Side-chain swaps in an antibody Fv directed at the PpiC domain of PrsA

The target is the PpiC domain of the foldase protein PrsA from Clostridium botulinum: PNTMNVSHILVKTEDEAKKVKKRLDAKEDFAKVAKEVSQDGSKDKGGLLGDISYSDSNLDPTFLKAAIALKEGAISNPVHTQFGYHIIKINS

The starting Fv, with its heavy and light chains each numbered sequentially, is: VH: EVQLVQSGAEVKKPGESLKISCKGSGYDFSSSDIGWVRQMPGKGLEWMGIIFLDEGETRYSPSFQGQVTISADKSITTAYLQWSSLKASDTAMYYCARQLGSDPMDYWGQGTLVTVSS VL: DIVMTQTPLSSPVTLGQPASISCRSSQSVYILYLGDLLSWLQQRPGQPPRLLIYDVSNRFSGVPDRFSGSGAGTDFTLKISRVEAEDVGVYYCMQSKQLPYTFGGGTKVEIK

Modelled complex:
Amino acid sequence: PNTMNVSHILVKTEDEAKKVKKRLDAKEDFAKVAKEVSQDGSKDKGGLLGDISYSDSNLDPTFLKAAIALKEGAISNPVHTQFGYHIIKINS
Amino acid sequence: EVQLVQSGAEVKKPGESLKISCKGSGYDFSSSDIGWVRQMPGKGLEWMGIIFLDEGETRYSPSFQGQVTISADKSITTAYLQWSSLKASDTAMYYCARQLGSDPMDYWGQGTLVTVSS
Amino acid sequence: DIVMTQTPLSSPVTLGQPASISCRSSQSVYILYLGDLLSWLQQRPGQPPRLLIYDVSNRFSGVPDRFSGSGAGTDFTLKISRVEAEDVGVYYCMQSKQLPYTFGGGTKVEIK
């Protein structure tokens, strides 16, 4: 099946998202950063969303397109949706 | 306290232009968004579009795409809704509302009545 | 577009009695990391709308606890446990799962 294991961090502004990306590029732990700054329900699970279908209708299409384009282990640049800015990580 | 104050009622003729305003105060204006809603006389609510104030992007309901322009001037904490050529069918009450993250339209302006008649 | 259907269109209620308003969406309003993005608005006569309930069941600041929301998926309900004179008005559900945001057609609550 076409699935991927995904984590993300959601923040309100592009500037906040860029700061998050810089922290992650500096090898800070993704889950720790998510617990500190993310503004969604995945925050307490370190940003973990779990296994996501490539056609999941419970996610924004822009989010899905960005996630599908990432290689395993990769962390996205800021992805803008109507909910704010996401930093997306593909765990597997 | 969060407030959205809209410009006053307008009486216009078909073909005239109009720009109405929505001034926000009591919060960091640029950290949220402003949506616009039409309510035709005796009718329900219709979402028209939104301006994302962080970067100035606008998105419109398909029914309003090309019919109105949404804009903002962050230096005076004000959003705008504009018509280049009004029609009689534009007669309605227009509301602005704030959106913060996933919380839709938590604070509303008082409304601007636009009347378009010959 | 997600179509939001409200029933009833009109709800005449005896003062002090409960009222119940239904909202059905044409497709899911659920976002994995945010839950069901369903809100309820109240519009009193001659006033702008105001937010009552967000995320299905969370009362907005200043909203009395006689208002409650419930539901999941595509079926949602707003209840007023004891209708007061100030509750007269039109109630709208709204989805914010995807653009364009859409409203239900409204339910008029009035005292009979």

All structures and changes in binding described here are predictions, and none has been measured.

The first design carries heavy E55N, and predicted binding is unchanged. In CDR-H2, heavy E55 rests against target H80 and hydrogen-bonds to it, whereas the shorter, neutral asparagine bonds to target Y85. Heavy E57 takes over the bond to target H80, and heavy D33 gains a salt bridge with target K12. The rearrangement brings no net benefit, so the starting design remains the running best.

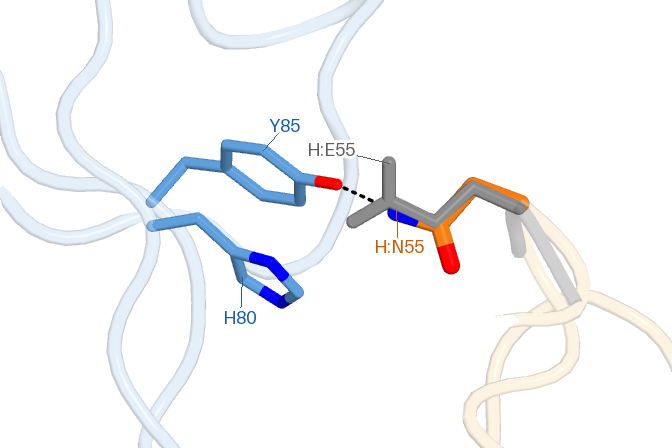
Heavy E55N beside target H80 and Y85, with the old side chain in gray, the new one in orange and target residues in blue. Here and below, any dashes link polar atoms that lie close in one sampled model; the text counts only contacts that most of the models share.

With light L34F, predicted binding is reduced. The leucine, in CDR-L1, lies against target D40 and F83, but the phenylalanine cannot be placed reliably. A rigid ring may be too bulky for this space, although there is no dependable structure to confirm it. The leucine stays.

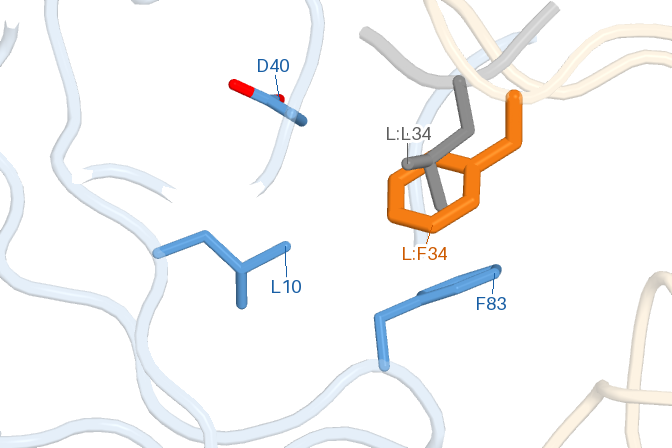
Light L34F with target L10, D40 and F83.

Heavy D54E leaves predicted binding unchanged. The aspartate hydrogen-bonds to target Y85, while the longer glutamate reaches target T13 and the backbone of E14, at the price of bringing its negative charge near that of E14. Elsewhere, light Y101 gains a bond to target Q82 as light S96 loses one. Gains and losses plausibly cancel, and the swap is not kept.

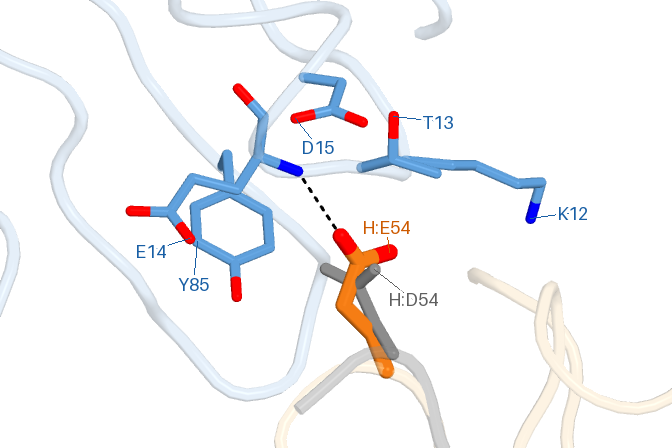
Heavy D54E with target K12, T13, E14, D15 and Y85.

The next design combines heavy L100Y/light Y101H, and predicted binding is improved. In CDR-H3, the new tyrosine lies against target K12, as the leucine did. In CDR-L3, light Y101 only grazes target Q82, whereas the smaller histidine hydrogen-bonds to it. That bond is a plausible source of the gain, but the swaps arrive together and neither can take sole credit. Both enter the running best.

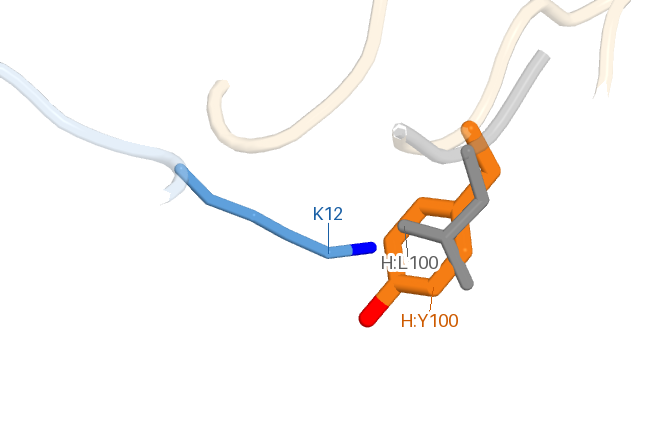
Heavy L100Y beside target K12.

Predicted binding is unchanged by heavy G101Y. The glycine, in CDR-H3, hardly reaches the target, while the tyrosine spreads across target L10, V11, K12, Q39 and F83 and bonds to the backbone of K12. Meanwhile heavy F52 loses contact with target H80, and heavy D54 loses its bond to target Y85. These losses in CDR-H2 may offset the added surface, and the glycine is retained.

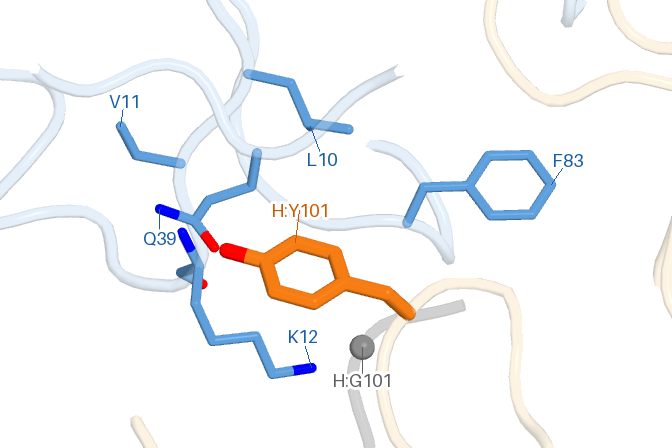
Heavy G101Y with target L10, V11, K12, Q39 and F83.

For heavy E55D/S102P, predicted binding is unchanged. The aspartate preserves both the negative charge and the hydrogen bond to target H80, and the proline sits against target F83 much as the serine does. Heavy D33 gains a salt bridge with target K12, while heavy Q99 loses its bond to the backbone of target Q82. Each new residue seems largely to repeat the work of the old one, and neither is carried forward.

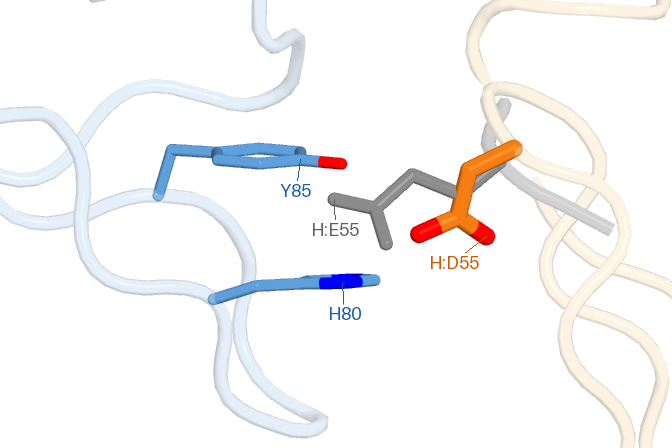
Heavy E55D with target H80 and Y85.

Light K97L greatly reduces predicted binding. This CDR-L3 lysine hydrogen-bonds to the backbone of target S57 and uses its own backbone to bond to target Q82. A leucine side chain cannot donate a hydrogen bond, so loss of the link to S57 is a likely cause, though the leucine's modelled position is too uncertain to interpret. The running best keeps its lysine.

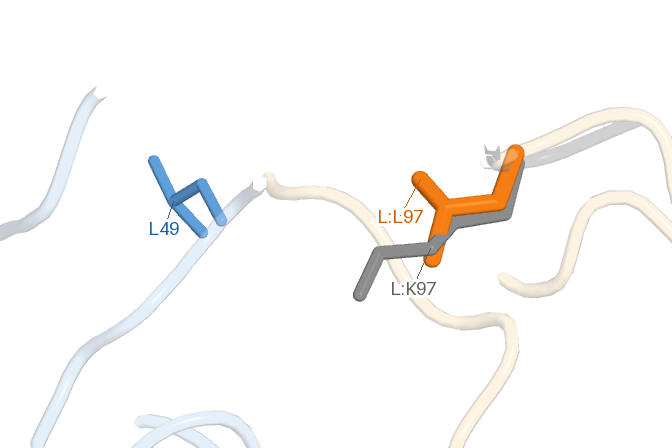
Light K97L with target L49, the old binder superimposed on the new pose.

Heavy Y100Q leaves predicted binding unchanged. Glutamine lies against target K12, as tyrosine and leucine do, which suggests that several side chains can cover the hydrocarbon stem of that lysine. An aromatic ring is evidently not required. This hints that light H101 matters more in the earlier pair, without isolating its effect. Heavy Y100 remains in place.

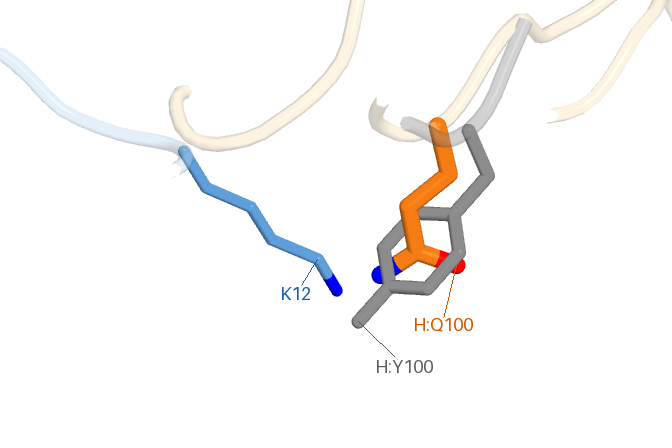
Heavy Y100Q beside target K12.

With heavy E55R, predicted binding is improved. The glutamate bonds to target H80 but, in the running best, also sits near the like charge of target E14. Arginine lies against target H80 and Y85, and heavy D54 no longer crowds E14 either. Less repulsion probably helps, yet neutral asparagine gives no gain in the starting design, so the positive charge or the long side chain's reach across the two rings may also matter. This design becomes the running best.

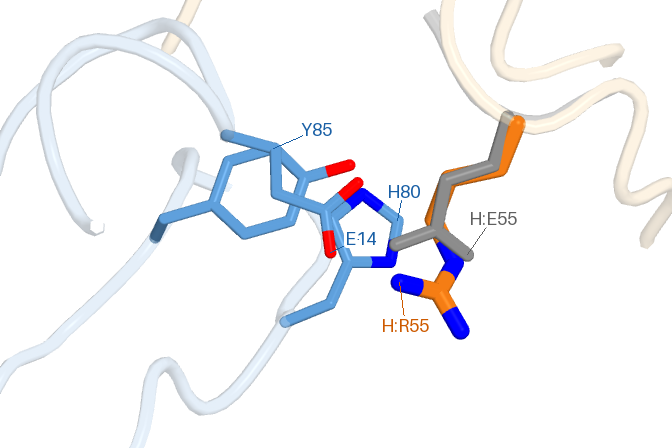
Heavy E55R with target E14, H80 and Y85.

Predicted binding is reduced for heavy F52N/R55S. The phenylalanine covers target H80 and Q82 and the arginine covers H80 and Y85, whereas their small polar replacements only brush H80 and Y85. Heavy D54 also leaves target Y85 for T13 and the backbone of E14. This patch appears to favor large side chains, although the loss cannot be divided between the swaps. Both are discarded.

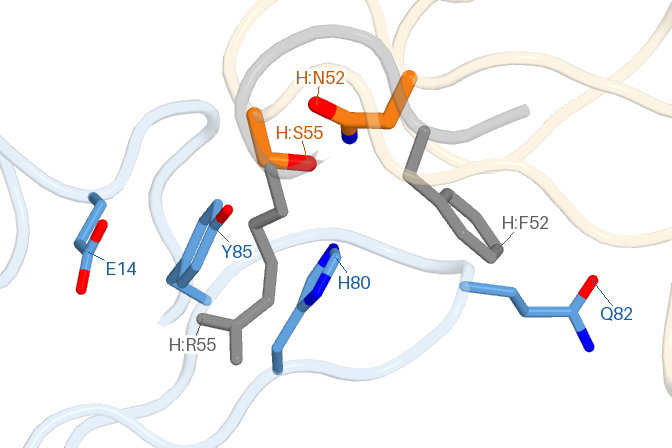
Heavy F52N/R55S with target E14, H80, Q82 and Y85.

Light S96Y reduces predicted binding. Neither serine nor tyrosine at this CDR-L3 position makes more than glancing contact with target Q82 and F83, so the cost seems indirect. Light L32 loses target L59, light Y33 loses target H8, and heavy D54 again approaches the charge of target E14. The added bulk may unsettle neighboring loops, and the serine is kept.

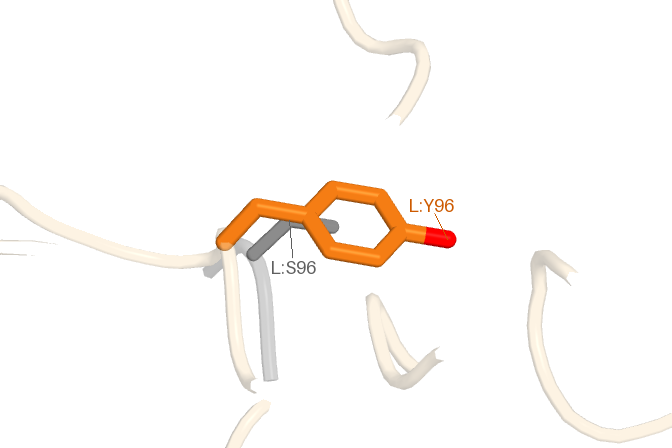
Light S96Y, with no target residue near enough to be drawn.

When heavy Q99N is introduced, predicted binding is improved. The CDR-H3 glutamine hydrogen-bonds to the backbone of target Q82, a residue the shorter asparagine scarcely reaches, so the local contacts do not explain the gain. In CDR-H1, however, heavy S31 now meets target T13 and bonds to the backbone of E14, although heavy D28 comes near the like charge of target D15. The shorter side chain may let the heavy chain settle more favorably. The swap joins the running best.

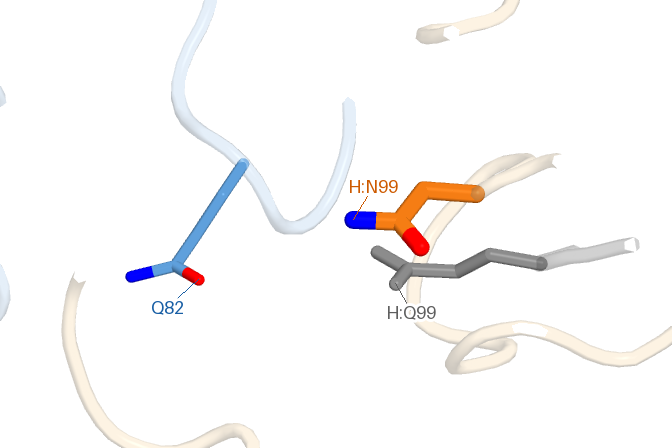
Heavy Q99N beside target Q82.

Pairing heavy S102V/light Y33F reduces predicted binding. The valine keeps the serine's main-chain hydrogen bond with target F83. The phenylalanine keeps the tyrosine's contacts with target H8, L10, D40, L49, L59 and H86, along with its main-chain bond to G41. Each swap removes a hydroxyl group, but the contacts reveal neither the cause of the loss nor which swap is responsible. The pair is set aside.

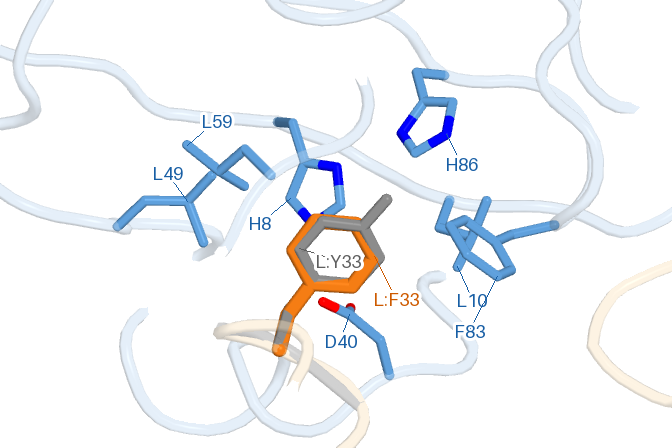
Light Y33F among target H8, L10, D40, L49, L59, F83 and H86.

With light I31F/Q98S, predicted binding is greatly reduced. Phenylalanine meets the same target residues as isoleucine, L59 and F83, and serine is as peripheral to target Q82 as glutamine. Despite some new contacts elsewhere, light Y30 parts from target N58, heavy Y100 parts from target T13, and heavy R55 loses a hydrogen bond to target H80. A larger ring at light 31 could shift the whole Fv, but a role for the serine cannot be excluded. Neither swap is kept.

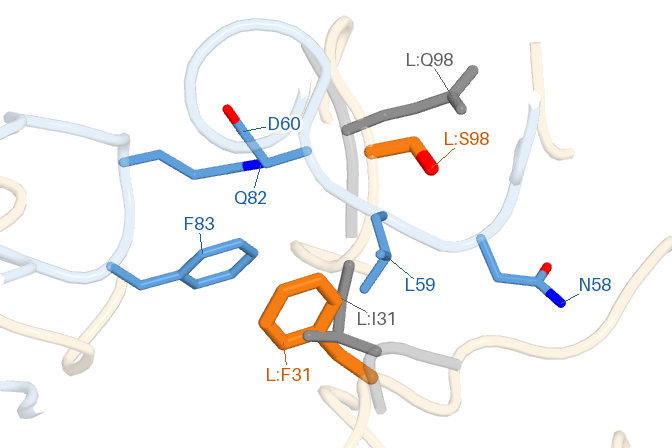
Light I31F/Q98S with target N58, L59, D60, Q82 and F83.

Predicted binding is reduced by light H101I. The histidine hydrogen-bonds to target Q82, while isoleucine has no polar side-chain group and finds no consistent contact with the target. Together with the marginal contact of the tyrosine that histidine replaced, this suggests a preference for a compact hydrogen-bonding partner here. The histidine stays.

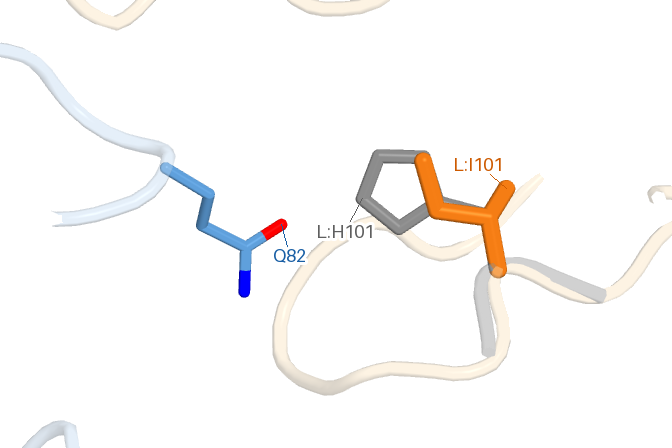
Light H101I beside target Q82.

Heavy S30T leaves predicted binding unchanged. Both serine and threonine only skim target Y85 from CDR-H1, so the extra methyl group presumably has little to engage or obstruct. The running best is retained.

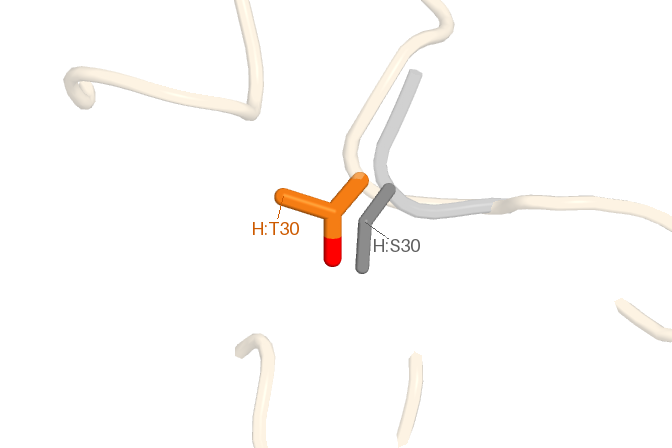
Heavy S30T, with no target residue close enough to appear.

For heavy S102F, predicted binding is reduced. The phenylalanine preserves the main-chain bond with target F83 and adds contacts with target L10, K12, Q39 and F83, so the contacts alone do not account for the result. The ring may strain CDR-H3 or shield polar groups from water without offering them a partner. Serine remains at this position.

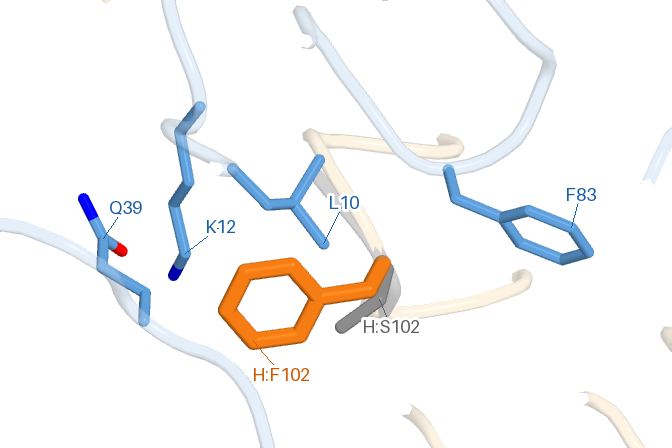
Heavy S102F with target L10, K12, Q39 and F83.

With heavy D54Q, predicted binding is unchanged. The aspartate bonds to target H80 and Y85 but lies near the charge of E14. Glutamine instead bonds to the backbone of target K12 and E14 and rests against T13 and Y85, while heavy R55 gains a salt bridge with E14. Heavy S31, however, loses its hold on target T13 and E14. One loop appears to take over from another, and the swap is not adopted.

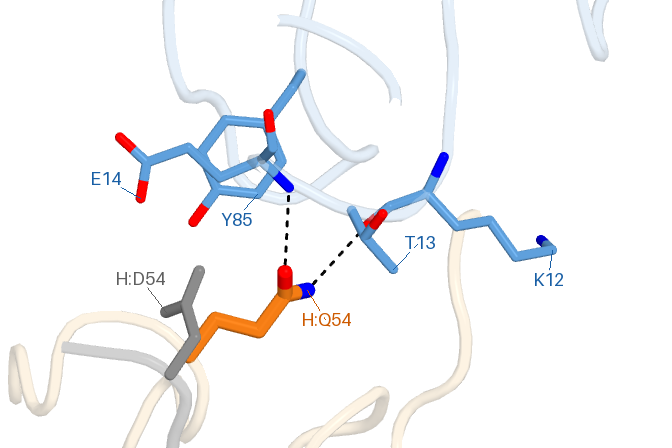
Heavy D54Q with target K12, T13, E14 and Y85, the old binder superimposed on the new pose.

The best design overall carries heavy E55R/Q99N/L100Y and light Y101H. Its predicted binding is greatly improved over the start, and its interface is modelled with moderate confidence. Its sequence is: VH: EVQLVQSGAEVKKPGESLKISCKGSGYDFSSSDIGWVRQMPGKGLEWMGIIFLDRGETRYSPSFQGQVTISADKSITTAYLQWSSLKASDTAMYYCARNYGSDPMDYWGQGTLVTVSS VL: DIVMTQTPLSSPVTLGQPASISCRSSQSVYILYLGDLLSWLQQRPGQPPRLLIYDVSNRFSGVPDRFSGSGAGTDFTLKISRVEAEDVGVYYCMQSKQLPHTFGGGTKVEIK

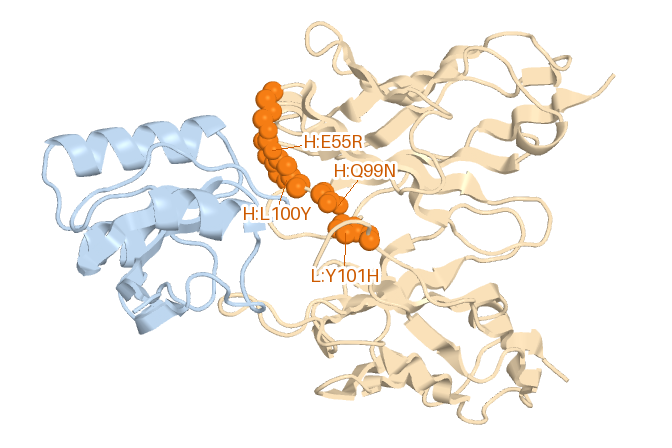
The whole final complex, with the target in pale blue, the binder in pale orange and the side chains that differ from the start as orange spheres.

The predictions favor a binder whose light I31, L32, Y33, L34 and L37 cover the largely hydrophobic surface around target L10, L49, L59 and F83, with aliphatic side chains retained at light 31 and 34. In CDR-L3 they favor hydrogen-bonding residues, lysine at light 97 for the backbone of target S57 and histidine at light 101 for target Q82, beside a small residue at light 96. On the heavy chain, the large side chains of F52 and R55 suit the patch around target H80, with arginine preferred to an acid near target E14. CDR-H3 fares best with the shorter amide at heavy 99 and a small residue such as serine at heavy 102, while heavy 100 accepts either tyrosine or glutamine against target K12.

The changes to avoid, on these predictions, are aromatic bulk at light 34, light 96 or heavy 102, nonpolar replacements at light 97 or 101, and shrinking heavy 52 and 55 together. Light I31F/Q98S and heavy S102V/light Y33F are likewise disfavored as pairs. Touching more of this target does not by itself improve predicted binding, so each swap is best judged together with its effects on the other loops.